Our target is the hydrogenase maturation protease of a Candidatus Woesearchaeota archaeon.

Target sequence: MRNLYVFGNEYLEDDNFGHKVAQHLKKKFKIVTCYSPETLLDAGEKEIIILDVVKNAEKPIIIDDISKLKTNKIISLHDFDLGFFLNLMNNMGIKRKIKIIGIPAKGNIRETTRKVIGLIG

Starting binder: SEEAAREAARTRREVEALAAEVIELAEEQGNPKSVEVVRQVVEEKAPLPRIRRLLRAARRLFKRQQRKQRELEAQ

Here is the predicted structure of the unmutated complex.
Amino acid sequence: MRNLYVFGNEYLEDDNFGHKVAQHLKKKFKIVTCYSPETLLDAGEKEIIILDVVKNAEKPIIIDDISKLKTNKIISLHDFDLGFFLNLMNNMGIKRKIKIIGIPAKGNIRETTRKVIGLIG
Amino acid sequence: SEEAAREAARTRREVEALAAEVIELAEEQGNPKSVEVVRQVVEEKAPLPRIRRLLRAARRLFKRQQRKQRELEAQ
């Protein structure tokens, strides 16, 4: 069962949609809650799959180019944290294959879940 | 308020000290690209407590790399 690294605070109403979606993914993925990007340093798998809320998305998207996180703007608190941290890791030669599934901050949970599964592959 | 202003000033000083520490670590590790990344985050319009949190995470990352490098050199 592959790990799904989920950012956000499940106890905050305005920051919990990723975890709400993740609850519907437990049958397919081992959900790893990330309160900080340092959790990714402990990942041992070749490809790290991340679920995070992005401000400017109307539907789920794949973000597979870390430079887009750095250059686009502060999209959300977690997106800024991820881009900064992953950029530092890359500069240090700590390279991981990263797939980020960005989702809107709210929406239909079941519809979003289906799209996320399709994007992960 | 004056209390909020004093707290912001304390946080700004902490951010500046953290940034200097992280930059020193990055320079010691021969990583000028990371020096630039740290400088950019200090210039962000994000709240100071968020910037502080990011710099603390960066410090932990660089210290972890420093320990790993020292262990390799000891082999």
């Amino acid at each position: 069962m592959r790990n799904l690294y989920v950012f956000g605070n499940e106890y905050l109403e305005d920051d919990n949609f990723g975890h709400k979606v993740a609850q519907h993914l437990k049958k397919k993925f081992k959900i790893v809650t990330c309160y900080s990007p340092e959790t990714l340093l402990d990942a041992g798998e070749k490809e790290i799959i991340i679920l995070d809320v992005v401000k400017n998305a109307e539907k789920p998207i794949i973000i597979d180019d870390i430079s887009k996180l750095k250059t686009n703007k502060i999209i959300s608190l977690h997106d800024f944290d991820l881009g900064f941290f992953l950029n530092l890791m890359n500069n240090m030669g700590i390279k991981r294959k990263i797939k980020i599934i960005g989702i809107p901050a709210k929406g239909n949970i079941r519809e979003t879940t289906r799209k996320v599964i399709g994007l992960i592959g | 308020s004056e209390e909020a202003a004093r707290e912001a000033a304390r946080t700004r000083r902490e951010v500046e000290a953290l940034a200097a520490e992280v930059i020193e670590l990055a320079e010691e590790q021969g990583n000028p690209k990371s020096v630039e990344v740290v400088r950019q985050v200090v210039e962000e319009k994000a709240p100071l407590p968020r910037i502080r949190r990011l710099l603390r995470a960066a410090r932990r990352l660089f210290k972890r790399q420093q320990r790993k490098q020292r262990e390799l050199e000891a082999q």

All structures and binding outcomes here are computed rather than measured.

## Candidate 1: K33E and S34N

The binder with K33E and S34N is predicted to outbind the starting design. Both mutations sit in its second helix. K33 only grazes the target's N91, whereas E33 rests against it. S34 already hydrogen-bonds to N91; N34 keeps that bond, adds one to the backbone of the target's L88, and lies against both residues. The longer amide plausibly offers a better reach, but we cannot divide the credit. With both mutations, this becomes the parent sequence.

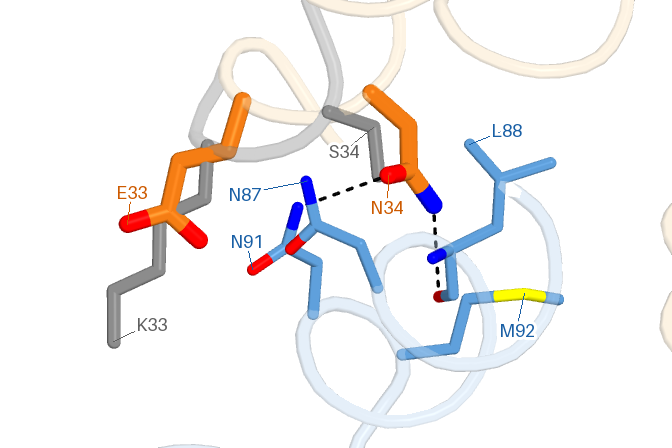
S34N and K33E near the target's L88 and N91, with old side chains in gray, new ones in orange and target residues in blue. These views use one predicted model apiece and draw its polar contacts as dashes; only those that persist from model to model count as bonds in the text.

## Candidate 2: N31F and L61E

With N31F and L61E, predicted affinity falls sharply. The binder's loop residue 31 trades a hydrogen bond to the target's N91 backbone for contact with M92. In the third helix, L61 nestles among the target's L41, F85, L88, M89 and M92, while E61 reaches only L41. A charge in this greasy patch is a likely culprit, though the lost hydrogen bond may matter too. We keep neither mutation.

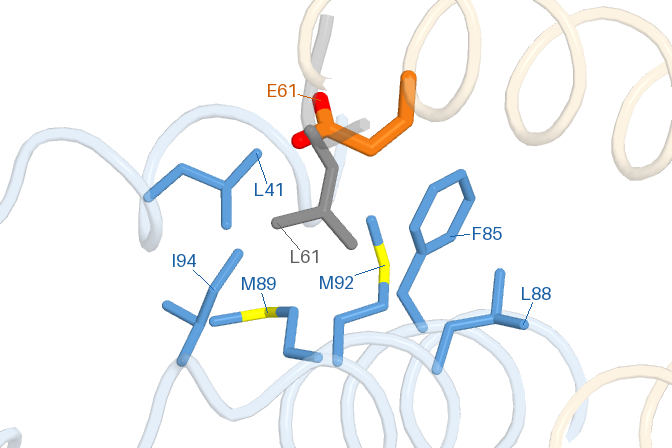
L61E beside the target's L41, F85, L88, M89 and M92.

## Candidate 3: V37R

Binding-wise, the V37R variant is essentially unchanged in the prediction. In the binder's second helix, V37 touches the target's F84 and L88; arginine retains only F84. Perhaps its hydrocarbon stem stands in for valine well enough. The parent sequence keeps V37.

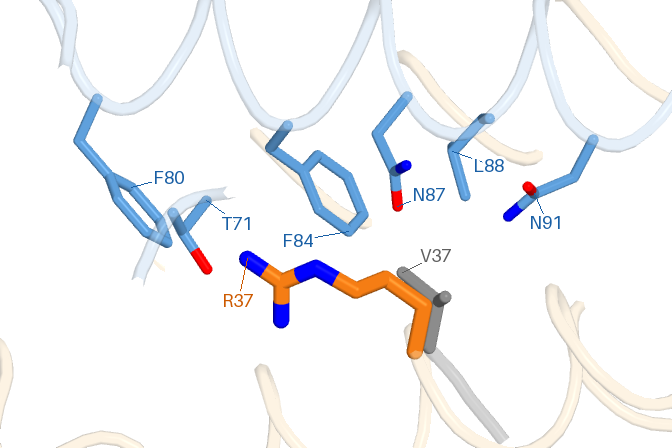
V37R near the target's F84 and L88.

## Candidate 4: N34W

Were the binder to take on N34W, the expected result would be a large loss of binding. This variant cannot be placed reliably on the target, so we have no new contacts to inspect. A bulky indole probably cannot reproduce asparagine's hydrogen bonds to the target's N91 and L88 backbone. N34 stays.

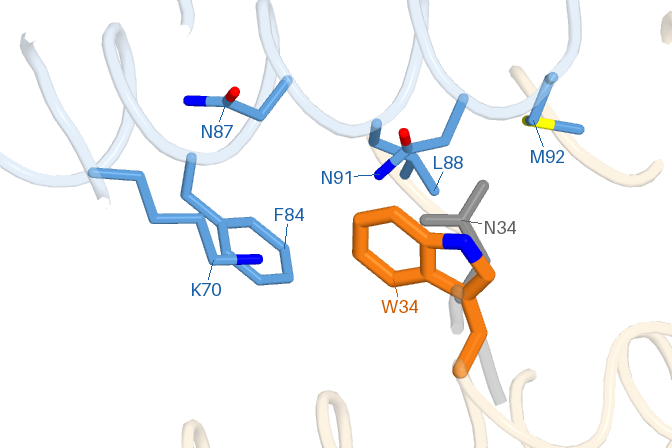
N34W with the target's N87, L88, N91 and M92.

## Candidate 5: V41L

The binder with V41L roughly matches the parent sequence in predicted binding. V41, in the second helix, leans on the target's F84, and leucine reaches F80 as well. Notice that the extra hydrophobic contact brings no clear benefit. We leave the mutation behind.

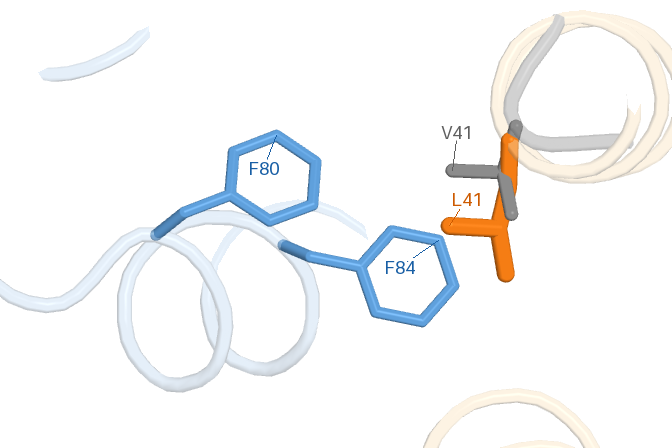
V41L next to the target's F80 and F84.

## Candidate 6: L61F

With L61F, computed affinity drops steeply. Phenylalanine keeps all of leucine's target partners and adds I94. Elsewhere, the binder's N31 picks up the target's M92, while its F62 loses L88. The contacts alone hardly explain such a drop; the rigid ring may fit poorly and disturb its neighbors. We retain L61.

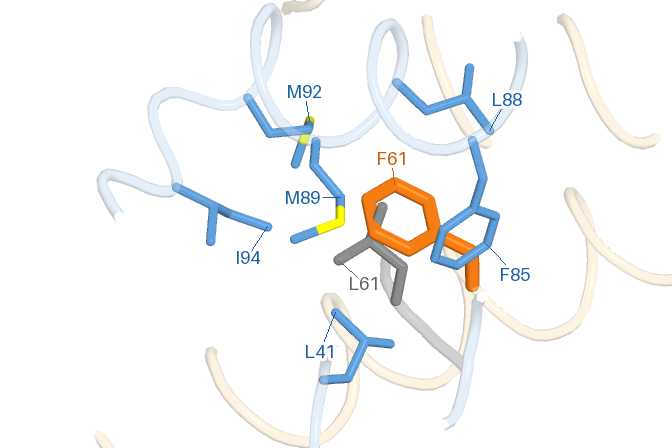
L61F among the target's L41, F85, L88, M89, M92 and I94.

## Candidate 7: L61V

Binding-wise, the L61V variant is predicted to be badly impaired. Valine still touches the target's F85 and M92 but falls short of L41, L88 and M89. The binder's E44 gains a salt bridge to the target's K73, while its R53 loses one to D81. With both a larger and a smaller hydrophobic residue faring poorly, this patch seems to select for leucine's shape. L61 stays.

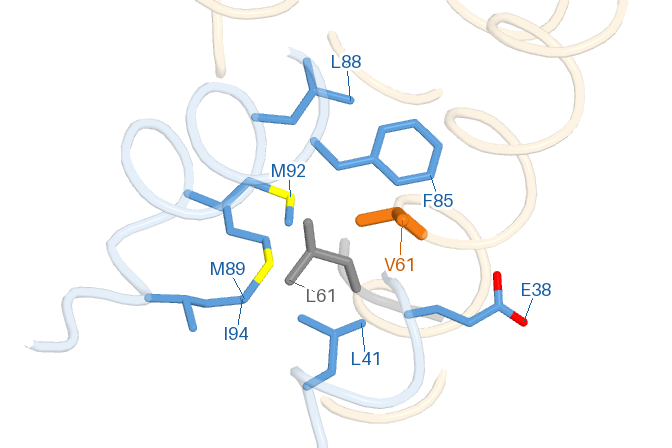
L61V facing the target's L41, F85, L88, M89 and M92.

## Candidate 8: N31Q and L61R

Were the binder to take on N31Q and L61R, we would expect a loss of binding. Q31 touches the target's M92 in place of the hydrogen bond to the N91 backbone, and R61 keeps only M92 from leucine's patch. The binder's V37, R64 and Q65 also lose contacts, although A46 gains the target's F80. A charged residue again seems ill suited to position 61, but the two effects cannot be separated. Neither mutation is kept.

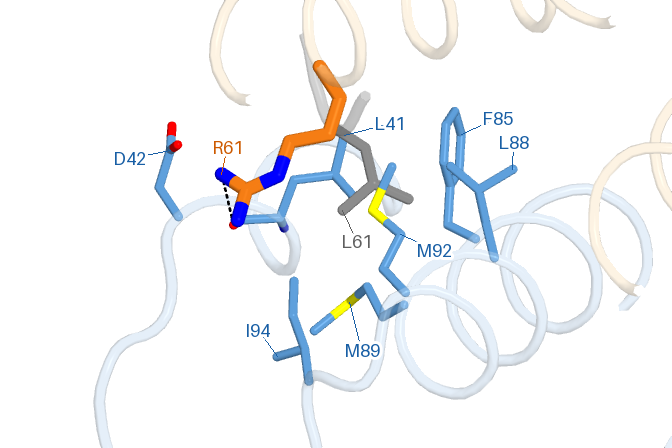
L61R with the target's L41, F85, L88 and M92.

## Candidate 9: Q65I

The binder with Q65I is predicted to underperform the parent sequence by a wide margin. Both side chains touch the target's M92 from the third helix, and the binder's A57 loses contact with the target's F85. That small difference leaves the size of the loss unexplained. We keep Q65.

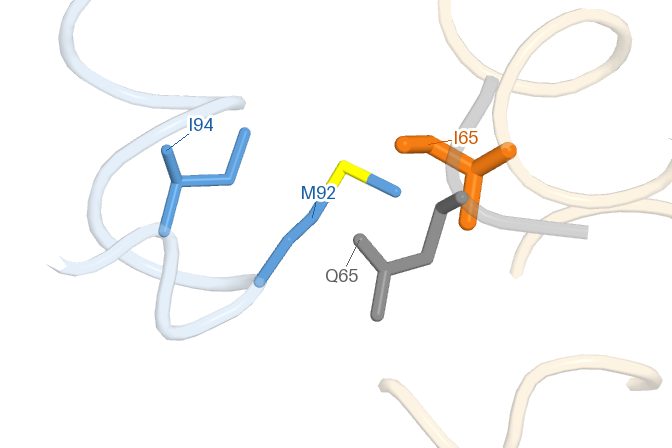
Q65I near the target's M92 and I94.

## Candidate 10: V41I

With V41I, the predicted affinity of the binder for the target rises. Isoleucine meets the target's F84, just as valine does, so look at the surroundings. The binder's Q40 now touches F84, its A46 touches F80, and its R50 forms a salt bridge with the target's D79, while its A58 leaves F84. Since leucine gives no such gain, keeping valine's branching while adding a carbon may be what settles the interface. This is our new parent sequence.

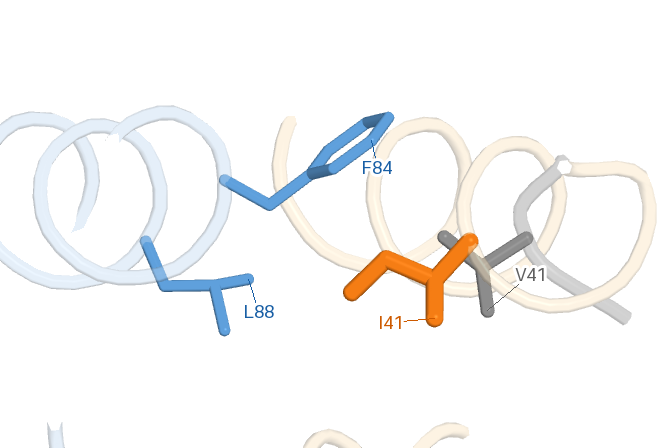
V41I beside the target's F84 and L88.

## Candidate 11: F62W

Binding-wise, the F62W variant is severely impaired in the prediction. F62, in the third helix, lies against the target's L88 and M92. With tryptophan, no trustworthy bound arrangement emerges. The larger ring may not fit here, though we cannot see that directly. F62 stays.

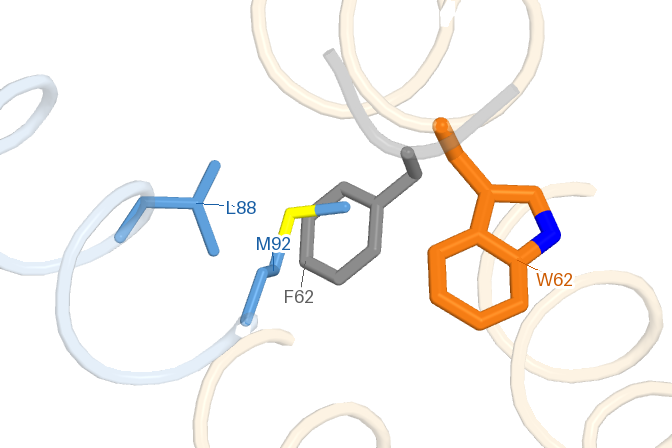
F62W with the target's L88 and M92.

## Candidate 12: R60D

Were the binder to take on R60D, the predicted result would be a major loss of binding. From the third helix, R60 forms salt bridges with the target's E38 and D42 and touches its L41. Aspartate makes no lasting contact, and its negative charge is presumably unwelcome near those acids. The binder's R64 picks up a bridge to D42, but its N31 and R53 lose hydrogen bonds to the target's backbone. We retain R60.

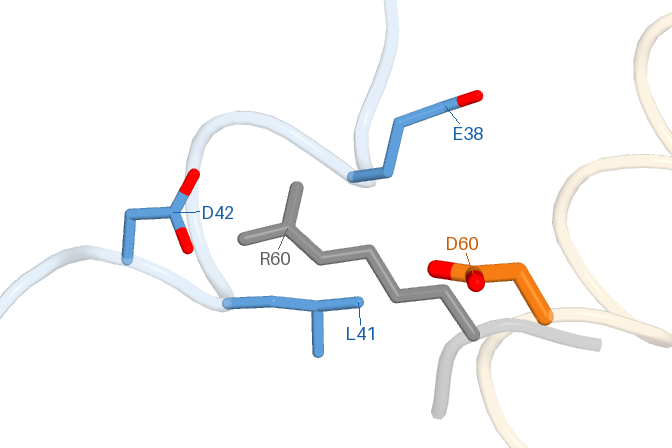
R60D opposite the target's E38, L41 and D42.

## Candidate 13: L54E

The binder with L54E underperforms the parent sequence in predicted binding. L54, in the third helix, sits against the target's F80, D81 and F84. Glutamate gains a hydrogen bond to the D81 backbone, but loses F84 and brings a like charge close to D81. The binder's E44 also ends up near that acid, and both it and A46 lose the target's F80. Repulsion and reduced hydrophobic contact probably outweigh the new bond. L54 stays.

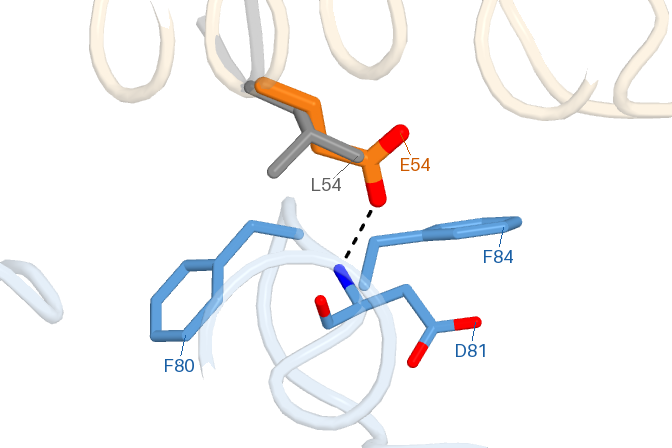
L54E near the target's F80, D81 and F84, with the old binder laid onto the new pose.

## Candidate 14: Q29V

With Q29V, computed affinity stays about where it was. Q29, in the binder's first helix, only brushes the target's M92. Valine makes no consistent contact, and the binder's N31 touches M92 instead. This position appears peripheral, and the parent sequence keeps its glutamine.

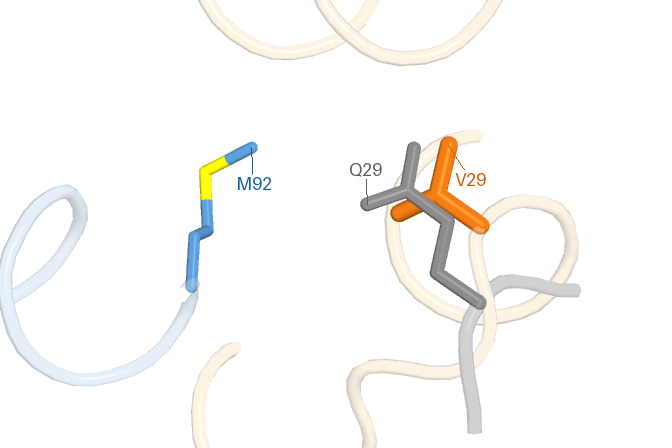
Q29V near the target's M92.

## Candidate 15: F62L and Q65Y

Binding-wise, the variant with F62L and Q65Y is predicted to be impaired. L62 keeps the target's M92 but loses L88. Y65 preserves glutamine's contacts with the target's M92 and I94 and adds a hydrogen bond to the M92 backbone. Farther away, the binder's V37 loses the target's F84, and its R53 loses Y35 and S36. The smaller residue at 62 may be responsible, but neither mutation is tested alone. We take neither forward.

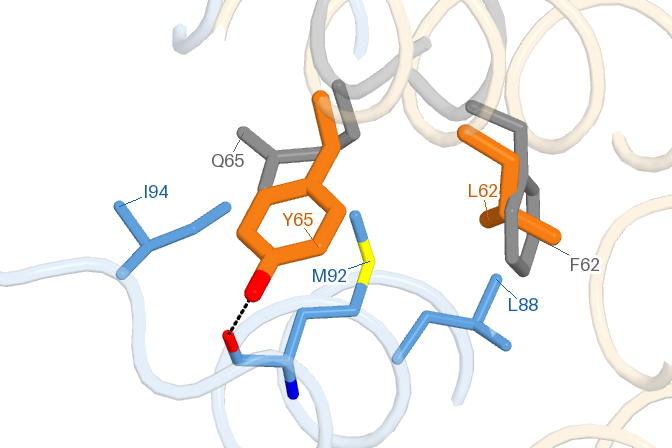
Q65Y and F62L beside the target's L88, M92 and I94.

## Candidate 16: V37I

Were the binder to take on V37I, we would expect little or no change in binding. Isoleucine keeps the target's F84 and L88 and extends to N87. Together with the arginine result, this suggests a tolerant position. V37 stays.

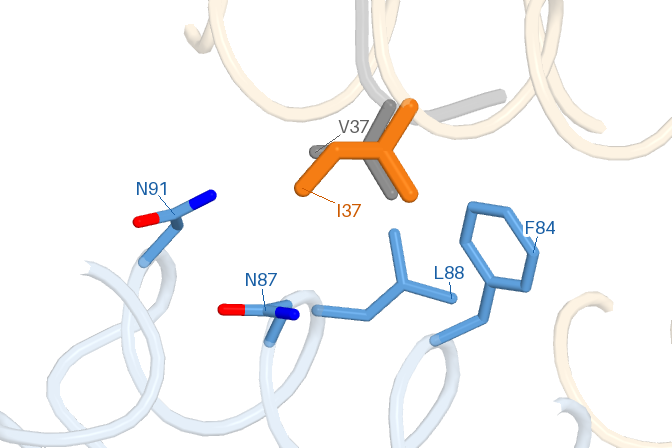
V37I with the target's F84, N87 and L88.

## Candidate 17: N34V

The binder with N34V is predicted to fall far behind the parent sequence. Valine touches the target's L88, but its side chain cannot hydrogen-bond, and the bonds to L88 and N91 disappear. The binder's N31 also loses its bond to the N91 backbone, while its V37 and Q40 lose the target's L88 and F84, respectively. As with tryptophan, the likely problem is the missing amide. We keep N34.

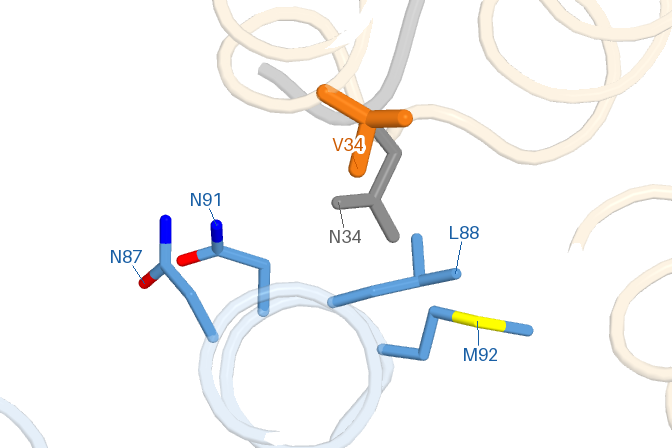
N34V near the target's L88 and N91.

## What the target wants

The best design is candidate 10, which carries K33E, S34N and V41I and is predicted to bind far better than the start, with a confidently modelled interface.

Final binder: SEEAAREAARTRREVEALAAEVIELAEEQGNPENVEVVRQIVEEKAPLPRIRRLLRAARRLFKRQQRKQRELEAQ

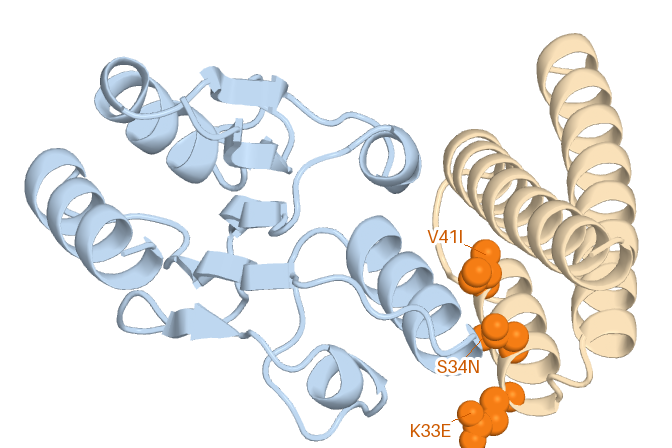
The whole final complex, with the target in pale blue, the binder in pale orange and the side chains that differ from the start as orange spheres.

The predictions favor a binder whose second and third helices cover the target's hydrophobic stretch from F80 to M92 with well-fitted side chains. On the binder, that means leucine at 61, phenylalanine at 62, leucine at 54 and isoleucine at 41. Greasiness alone is not enough, since both enlarging and shrinking residue 61 cost heavily, as does tryptophan at 62.

Around that core, they favor polar partners. The binder's N34 hydrogen-bonds to the target's N91 and L88 backbone, its N31 bonds to the N91 backbone, and its E33 pairs with the target's K70 in the final model. The binder's R60 meets the target's E38 and D42, and its R50 meets D79 and D81. Glutamine is preferred to isoleucine at 65, while positions 29 and 37 tolerate the changes tried.

The predictions argue against acids at binder positions 54 and 60, hydrophobic replacements at 34 and, less directly, charges at 61. Throughout, they favor matching shape and charge over simply adding contacts.